Side-chain swaps in a minibinder against a DUF234 protein

The target is a DUF234 domain-containing protein from Eubacteriales, possibly just one domain of it. Its site is a largely hydrophobic stretch of strands bordered by loops, and the 71-residue binder meets it mainly with the first two of its four helices.

Target sequence: MWELNAKGRLPFCFDKVGRWWNNNTEIDLVAYDSTGQDILFGECKYTKEPMDIDIFYTLLEKKKAVIWNKDNRRESFIFFSINGYTERMKALAAVRNDILLCEQTL

Starting binder: QSLAEIPIKIFKYFIRQGNAEAVSELINLLLSGKSIKSLIKFAKKYVKKDGDKKELKKLLKALEKVAKEQN

Structure prediction before any mutation:
């Protein structure tokens, strides 16, 4: 039985969640376990184009502004795209255990 | 508005509330690819749990309309 995100499961329980922003950067989702070292960053995309790997690398830069257990935290990433994901994005998520891709329900 | 945007609007609704339980439950639905019926059941649960939420209720009605058209 898979307990970690090879197949799209949350890697930890979180008790804090919200949108994060400053003057230069916005992240749609930051969720963390306030008593632990686990943090989840996420982005949603509404456009016609499928989500590609550029959003992940952009998020890697943006999350540097989030000051919370910065030198000793485990990071995971979640994405939700209206029009799905490119083959590159799916391949990236398949080889990494820290990337979650939400499925379309409609 | 685009009907495909409804699940993301519900997701952002609970993120804005800071409702970690709701966000976690919704993420699990979205990761497993559950049906629109599961998403409707989830939304109904939260509409009833703390009383009426005007925005969430609008999103639920929109979701129910989509479910009718798919059946």
């Amino acid at each position: 039985m898979w307990e970690l995100n090879a197949k799209g499961r949350l890697p930890f329980c979180f008790d804090k969640v919200g949108r994060w922003w400053n003057n230069n950067t916005e992240i749609d989702l930051v969720a963390y376990d306030s008593t632990g070292q686990d943090i989840l960053f996420g982005e949603c995309k509404y456009t016609k184009e499928p989500m590609d790997i550029d959003i992940f690398y952009t998020l890697l830069e943006k999350k540097k502004a989030v000051i919370w257990n910065k030198d000793n935290r485990r990071e995971s990433f979640i994405f939700f795209s209206i029009n799905g994901y490119t083959e590159r994005m799916k391949a990236l998520a398949a080889v990494r255990n820290d990337i979650l891709l939400c499925e379309q329900t409609l | 508005q685009s009907l495909a945007e409804i699940p993301i609007k519900i997701f952002k609704y609970f993120i804005r509330q800071g409702n970690a339980e709701a966000v976690s439950e919704l993420i699990n639905l979205l990761l497993s690819g559950k049906s629109i019926k599961s998403l409707i059941k989830f939304a109904k649960k939260y509409v009833k749990k703390d009383g009426d939420k005007k925005e969430l209720k609008k999103l639920l009605k929109a979701l129910e309309k989509v479910a009718k058209e798919q059946n």

Every structure and outcome here is a computer prediction of binding, with nothing measured. Each round makes one or two swaps in the incumbent, the best design so far, and is judged against it.

The first round is I8M, and the modelled interface improves. In helix 1, the binder's Ile8 lies against target Cys44, Tyr46, Phe80 and Ile82. Methionine keeps all four and adds Lys45 and Ser81, while binder Phe11 gains contact with Phe80. A longer, unbranched side chain probably follows this surface more closely. The Met8 design becomes the incumbent.

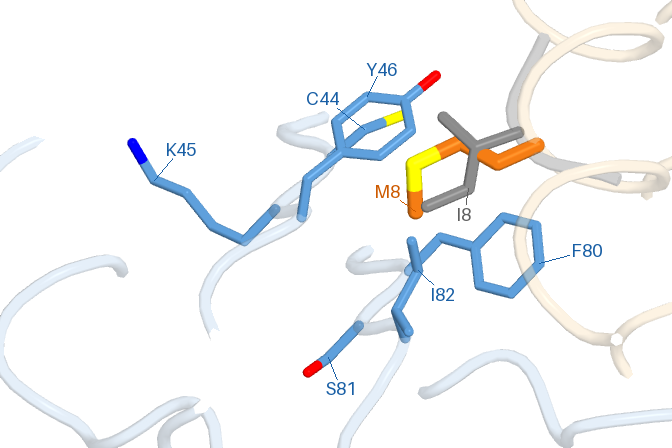
I8M beside target Cys44, Tyr46, Phe80 and Ile82, with the old side chain gray, the new one orange and target residues blue. Each close-up shows one of several predicted models, with close polar atoms joined by dashes; the text counts only contacts that most of the models share.

With M8F/A20Y, the modelled interface deteriorates sharply. Phe8 loses target Cys44, Lys45 and Ser81, and binder Pro7 comes off Phe80. In helix 2, Tyr20 adds target Val17 to alanine's contacts with Phe14 and Asp15. A rigid ring may fit poorly where methionine could bend, though either swap could be responsible.

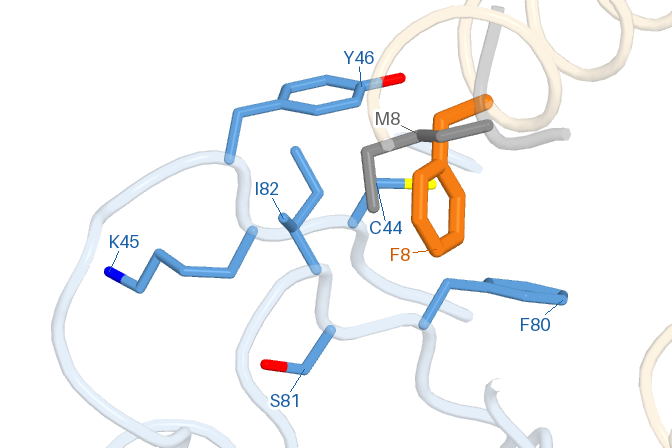
M8F with target Cys44, Lys45, Tyr46, Phe80, Ser81 and Ile82.

E5L leaves the modelled interface about the same. Glu5, in helix 1, touches target Tyr46 and Ile82, and leucine retains only Tyr46. Trading the charge for a hydrophobic group brings no evident benefit, so Glu5 stays.

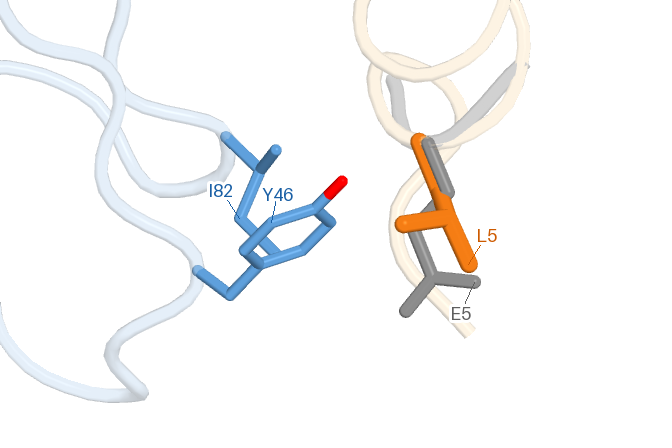
E5L next to target Tyr46 and Ile82.

Next comes I27N/G33A, and the modelled interface deteriorates severely. The binder can no longer be placed with confidence, so there are no new contacts to read. In the incumbent, Ile27 of helix 2 sits against target Leu10, Phe14 and Ile78, while Gly33, in the following loop, only grazes Glu103. Burying a polar amide among those hydrophobic residues is the likelier problem, but replacing glycine could also strain the loop.

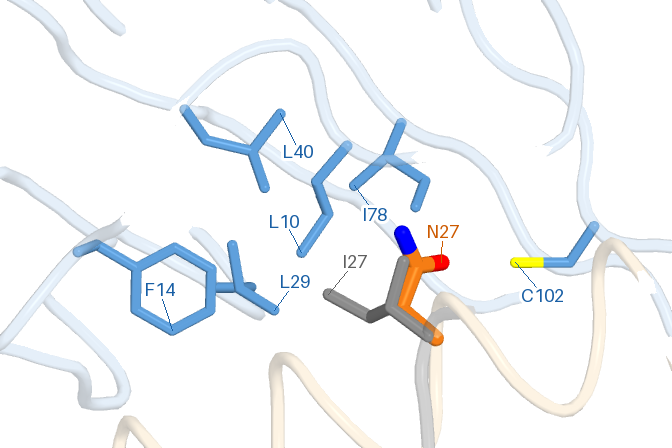
I27N laid onto the earlier design's pose, with target Leu10, Phe14 and Ile78 among the residues drawn.

The modelled interface deteriorates with P7Y/S24L. In helix 1, Tyr7 keeps proline's contact with target Phe80 but loses Leu106. In helix 2, Leu24 extends serine's reach from target Phe14 to Leu10 and Cys13. Further along, however, binder Leu30 loses its backbone-to-backbone hydrogen bond with target Glu103, and binder Leu31 leaves Leu100. One of the larger side chains may be unseating that end of the helix.

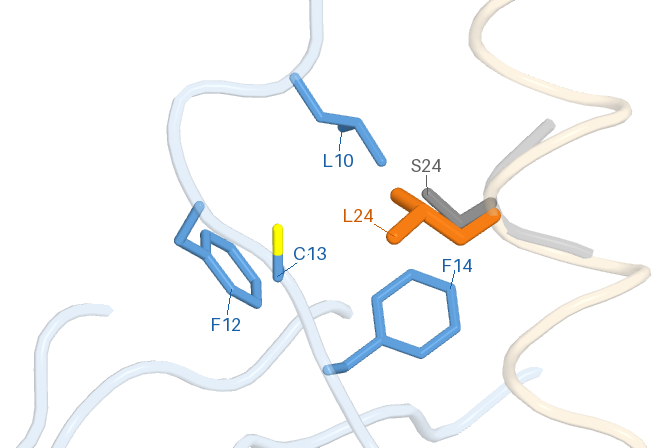
S24L beside target Leu10, Phe12, Cys13 and Phe14.

L31Y/L39S follows, and the modelled interface deteriorates badly. Leu31, near the end of helix 2, nestles among target Gly8, Arg9, Ile78, Leu100 and Cys102, and tyrosine gives up Gly8 and Ile78. In helix 3, Ser39 loses leucine's contact with target Thr105. Binder Met8 also slips from Lys45 and Ile82, and a salt bridge gained between binder Lys12 and target Asp28 does not rescue the design. The ring may fit poorly, or serine may weaken the binder's own packing.

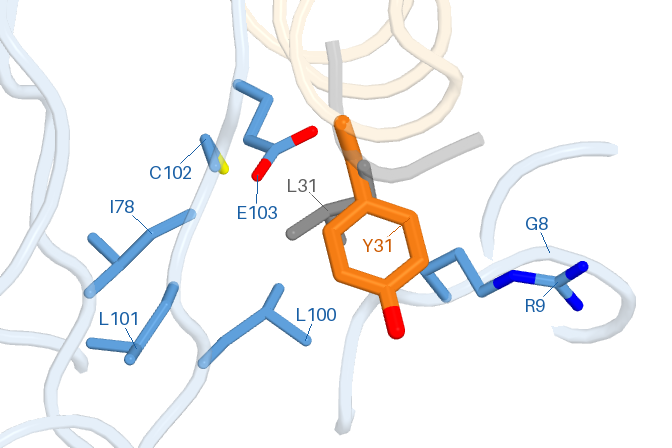
L31Y with target Gly8, Arg9, Ile78, Leu100 and Cys102.

On making P7A/S24Q, the modelled interface improves. Ala7 keeps target Phe80 and lets go of Leu106. Gln24 covers target Leu10, Cys13 and Phe14, just as leucine did, but also hydrogen bonds to the backbone of Phe14. That bond is a plausible source of the gain, although alanine may also suit helix 1 better than proline, and neither swap is tested alone. Both join Met8 in the new incumbent.

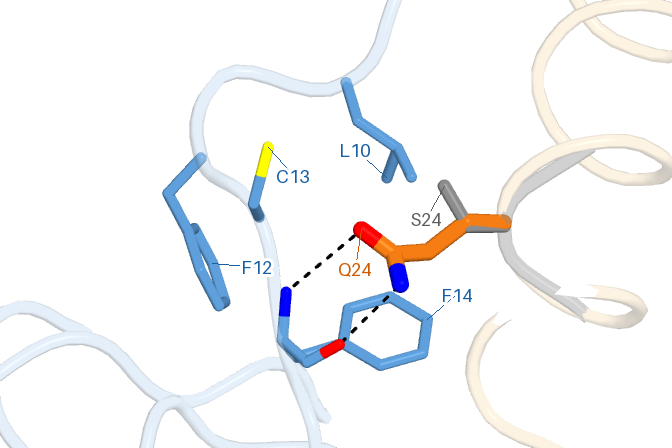
S24Q beside target Leu10, Phe12, Cys13 and Phe14.

After K9R/K65E, the modelled interface is essentially unchanged. Position 9 in helix 1 only brushes target Tyr46 as either lysine or arginine, and position 65 in helix 4 makes no lasting contact with either charge. Neither swap is kept.

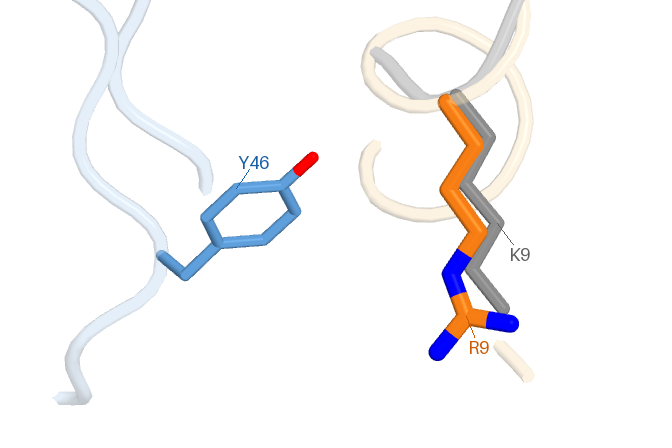
K9R near target Tyr46.

A4M/L30M makes the modelled interface deteriorate. In helix 1, Met4 keeps target Ile82 and exchanges Gln104 for Leu106. Leu30 in helix 2 had touched target Phe80, Cys102 and Leu106 and made the backbone bond to Glu103, and of all this Met30 retains only Phe80. A side chain does not form that bond itself, so leucine's shape probably helps hold the two backbones together, though Met4 may share the blame.

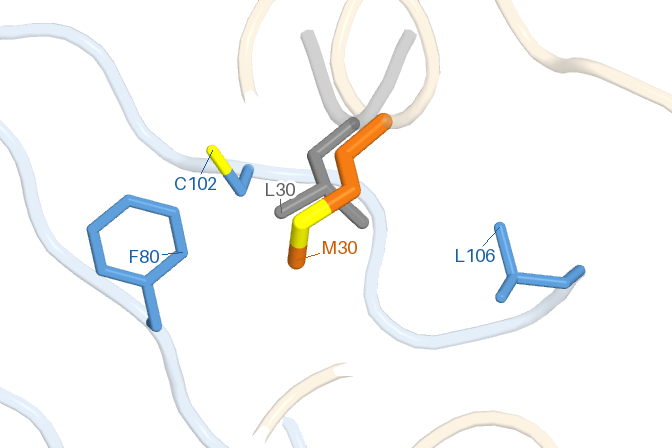
L30M with target Phe80, Cys102 and Leu106.

The pair I15L/A20M brings a large deterioration in the modelled interface. Ile15 of helix 1 rests on target Gly18 and Leu29, whereas leucine reaches only Gly18. Met20 keeps target Asp15 but trades Phe14 for Val17, which binder Val23 now loses. Both enlargements of Ala20 have come in much poorer designs, suggesting limited room there, though each had a companion swap.

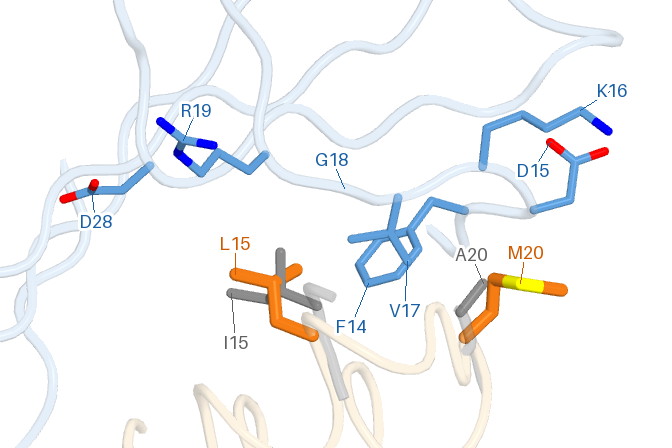
I15L and A20M along the target stretch from Phe14 to Arg19, with Asp28.

With L31F alone, the modelled interface deteriorates. The ring picks up target Ile78 and Leu101 and loses Arg9. Meanwhile binder Ile27 comes off Phe14, and the backbone bond from binder Leu30 to Glu103 disappears. Phenylalanine seems to make room for itself by displacing helix 2, which suggests that bulk also mattered with tyrosine.

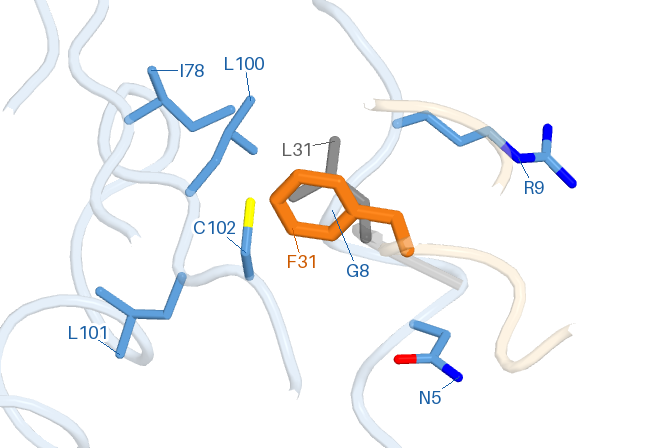
L31F among target Gly8, Arg9, Ile78, Leu100, Leu101 and Cys102.

S32A makes no appreciable difference to the modelled interface. Ser32, in helix 2, has no persistent target contact, and alanine merely skims target Gly8. The incumbent stands.

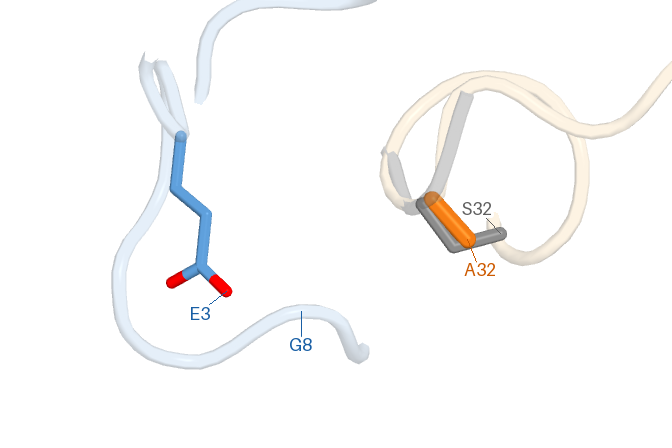
S32A near target Glu3 and Gly8.

The modelled interface also holds level with K37N. Neither side chain at this helix 3 position engages the target consistently, and Lys37 is retained.

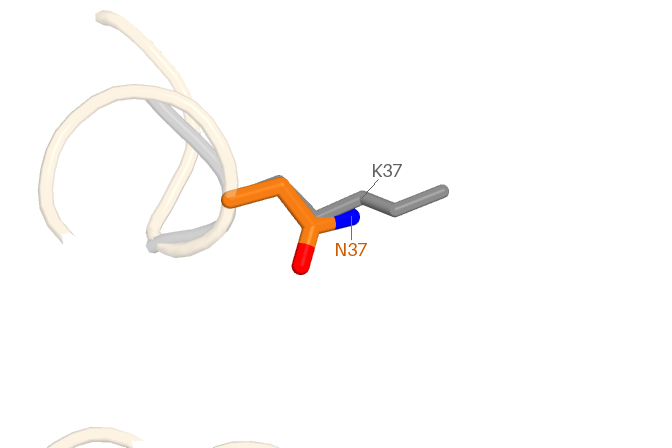
K37N, with no target residue close enough to draw.

Under L30F/L31A, the modelled interface deteriorates. Phe30 still touches target Phe80 and Cys102 but loses Leu106 and the backbone bond to Glu103. Ala31 abandons all of leucine's contacts and just grazes Glu103. Alanine is presumably too short to fill the space, and a bigger neighbor does not compensate.

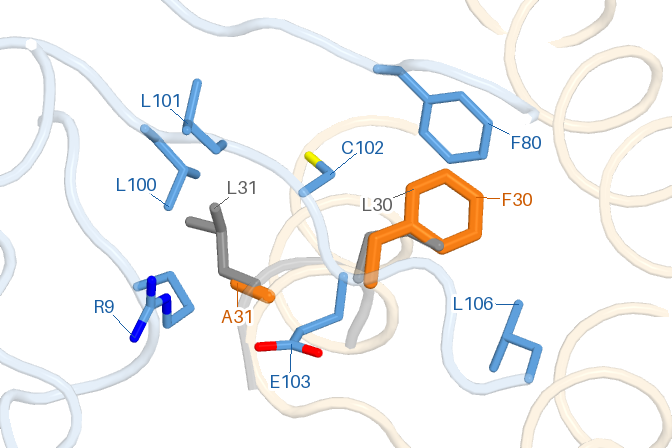
L30F and L31A with target Arg9, Phe80, Leu100, Cys102, Glu103 and Leu106.

For K53S, the modelled interface stays much as it was. This binder loop position has no stable contact with the target before or after, and the swap is not carried forward.

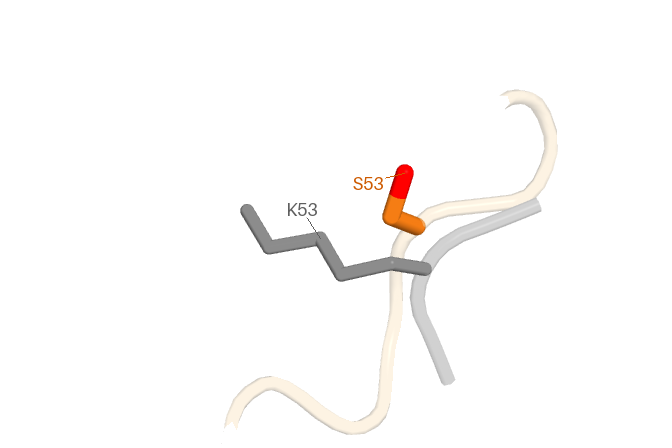
K53S, with no target residue within drawing range.

With A7L/L30Y, the modelled interface deteriorates steeply. Leu7 loses alanine's contact with target Phe80 and finds no steady replacement. Tyr30 keeps target Cys102 and forms a hydrogen bond to Gln104, but gives up Phe80, Leu106 and the backbone bond to Glu103. Binder Met8 and Ile27 also lose Lys45 and Phe14, respectively. The two larger side chains may crowd the region around Phe80 and shift both helices.

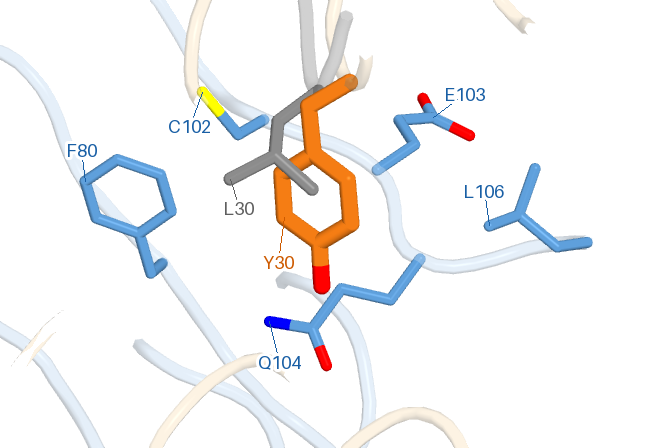
L30Y with target Phe80, Cys102, Glu103, Gln104 and Leu106.

The best design overall is the incumbent carrying P7A/I8M/S24Q. Its modelled interface is greatly improved over the start and is predicted with confidence.

Final binder: QSLAEIAMKIFKYFIRQGNAEAVQELINLLLSGKSIKSLIKFAKKYVKKDGDKKELKKLLKALEKVAKEQN

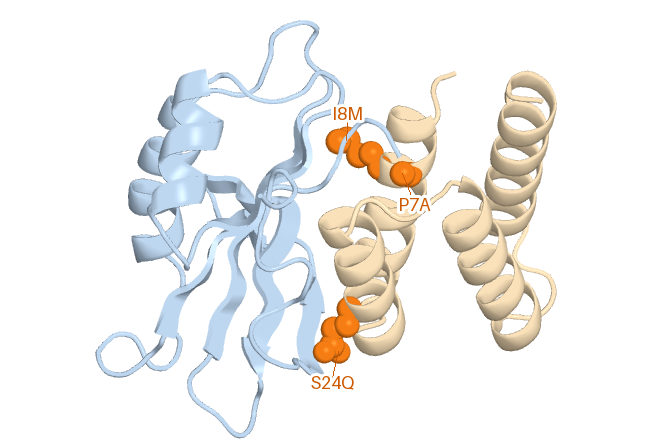
The final complex, with the target pale blue, the binder pale orange and side chains that differ from the start as orange spheres.

Against this target, the predictions favor two helices with closely fitted, mostly hydrophobic side chains. On helix 1, they favor flexible methionine at position 8, spanning target Cys44 to Tyr46, Phe80 and Ile82, with small alanine at 7 and with Phe11 and Ile15 covering target Leu29. On helix 2, they favor small Ala20 and hydrophobic Val23 and Ile27 around target Phe14. Glutamine at 24 adds a hydrogen bond to that residue's backbone, and binder Asn28 makes another to the backbone of target Leu10. Leucine is preferred at both 30 and 31, beside target Cys102, where every replacement comes in a poorer design. The backbone bond from binder Leu30 to target Glu103 looks worth preserving.

The predictions argue against an aromatic ring at binder position 31. With less certainty, since the swaps came in pairs, they also disfavor rings at 8 and 30, bulk at 7 and 20, leucine at 15, a polar residue at 27 and alanine at 31. The swaps tried at 5, 9, 32, 37, 53 and 65 make little predicted difference.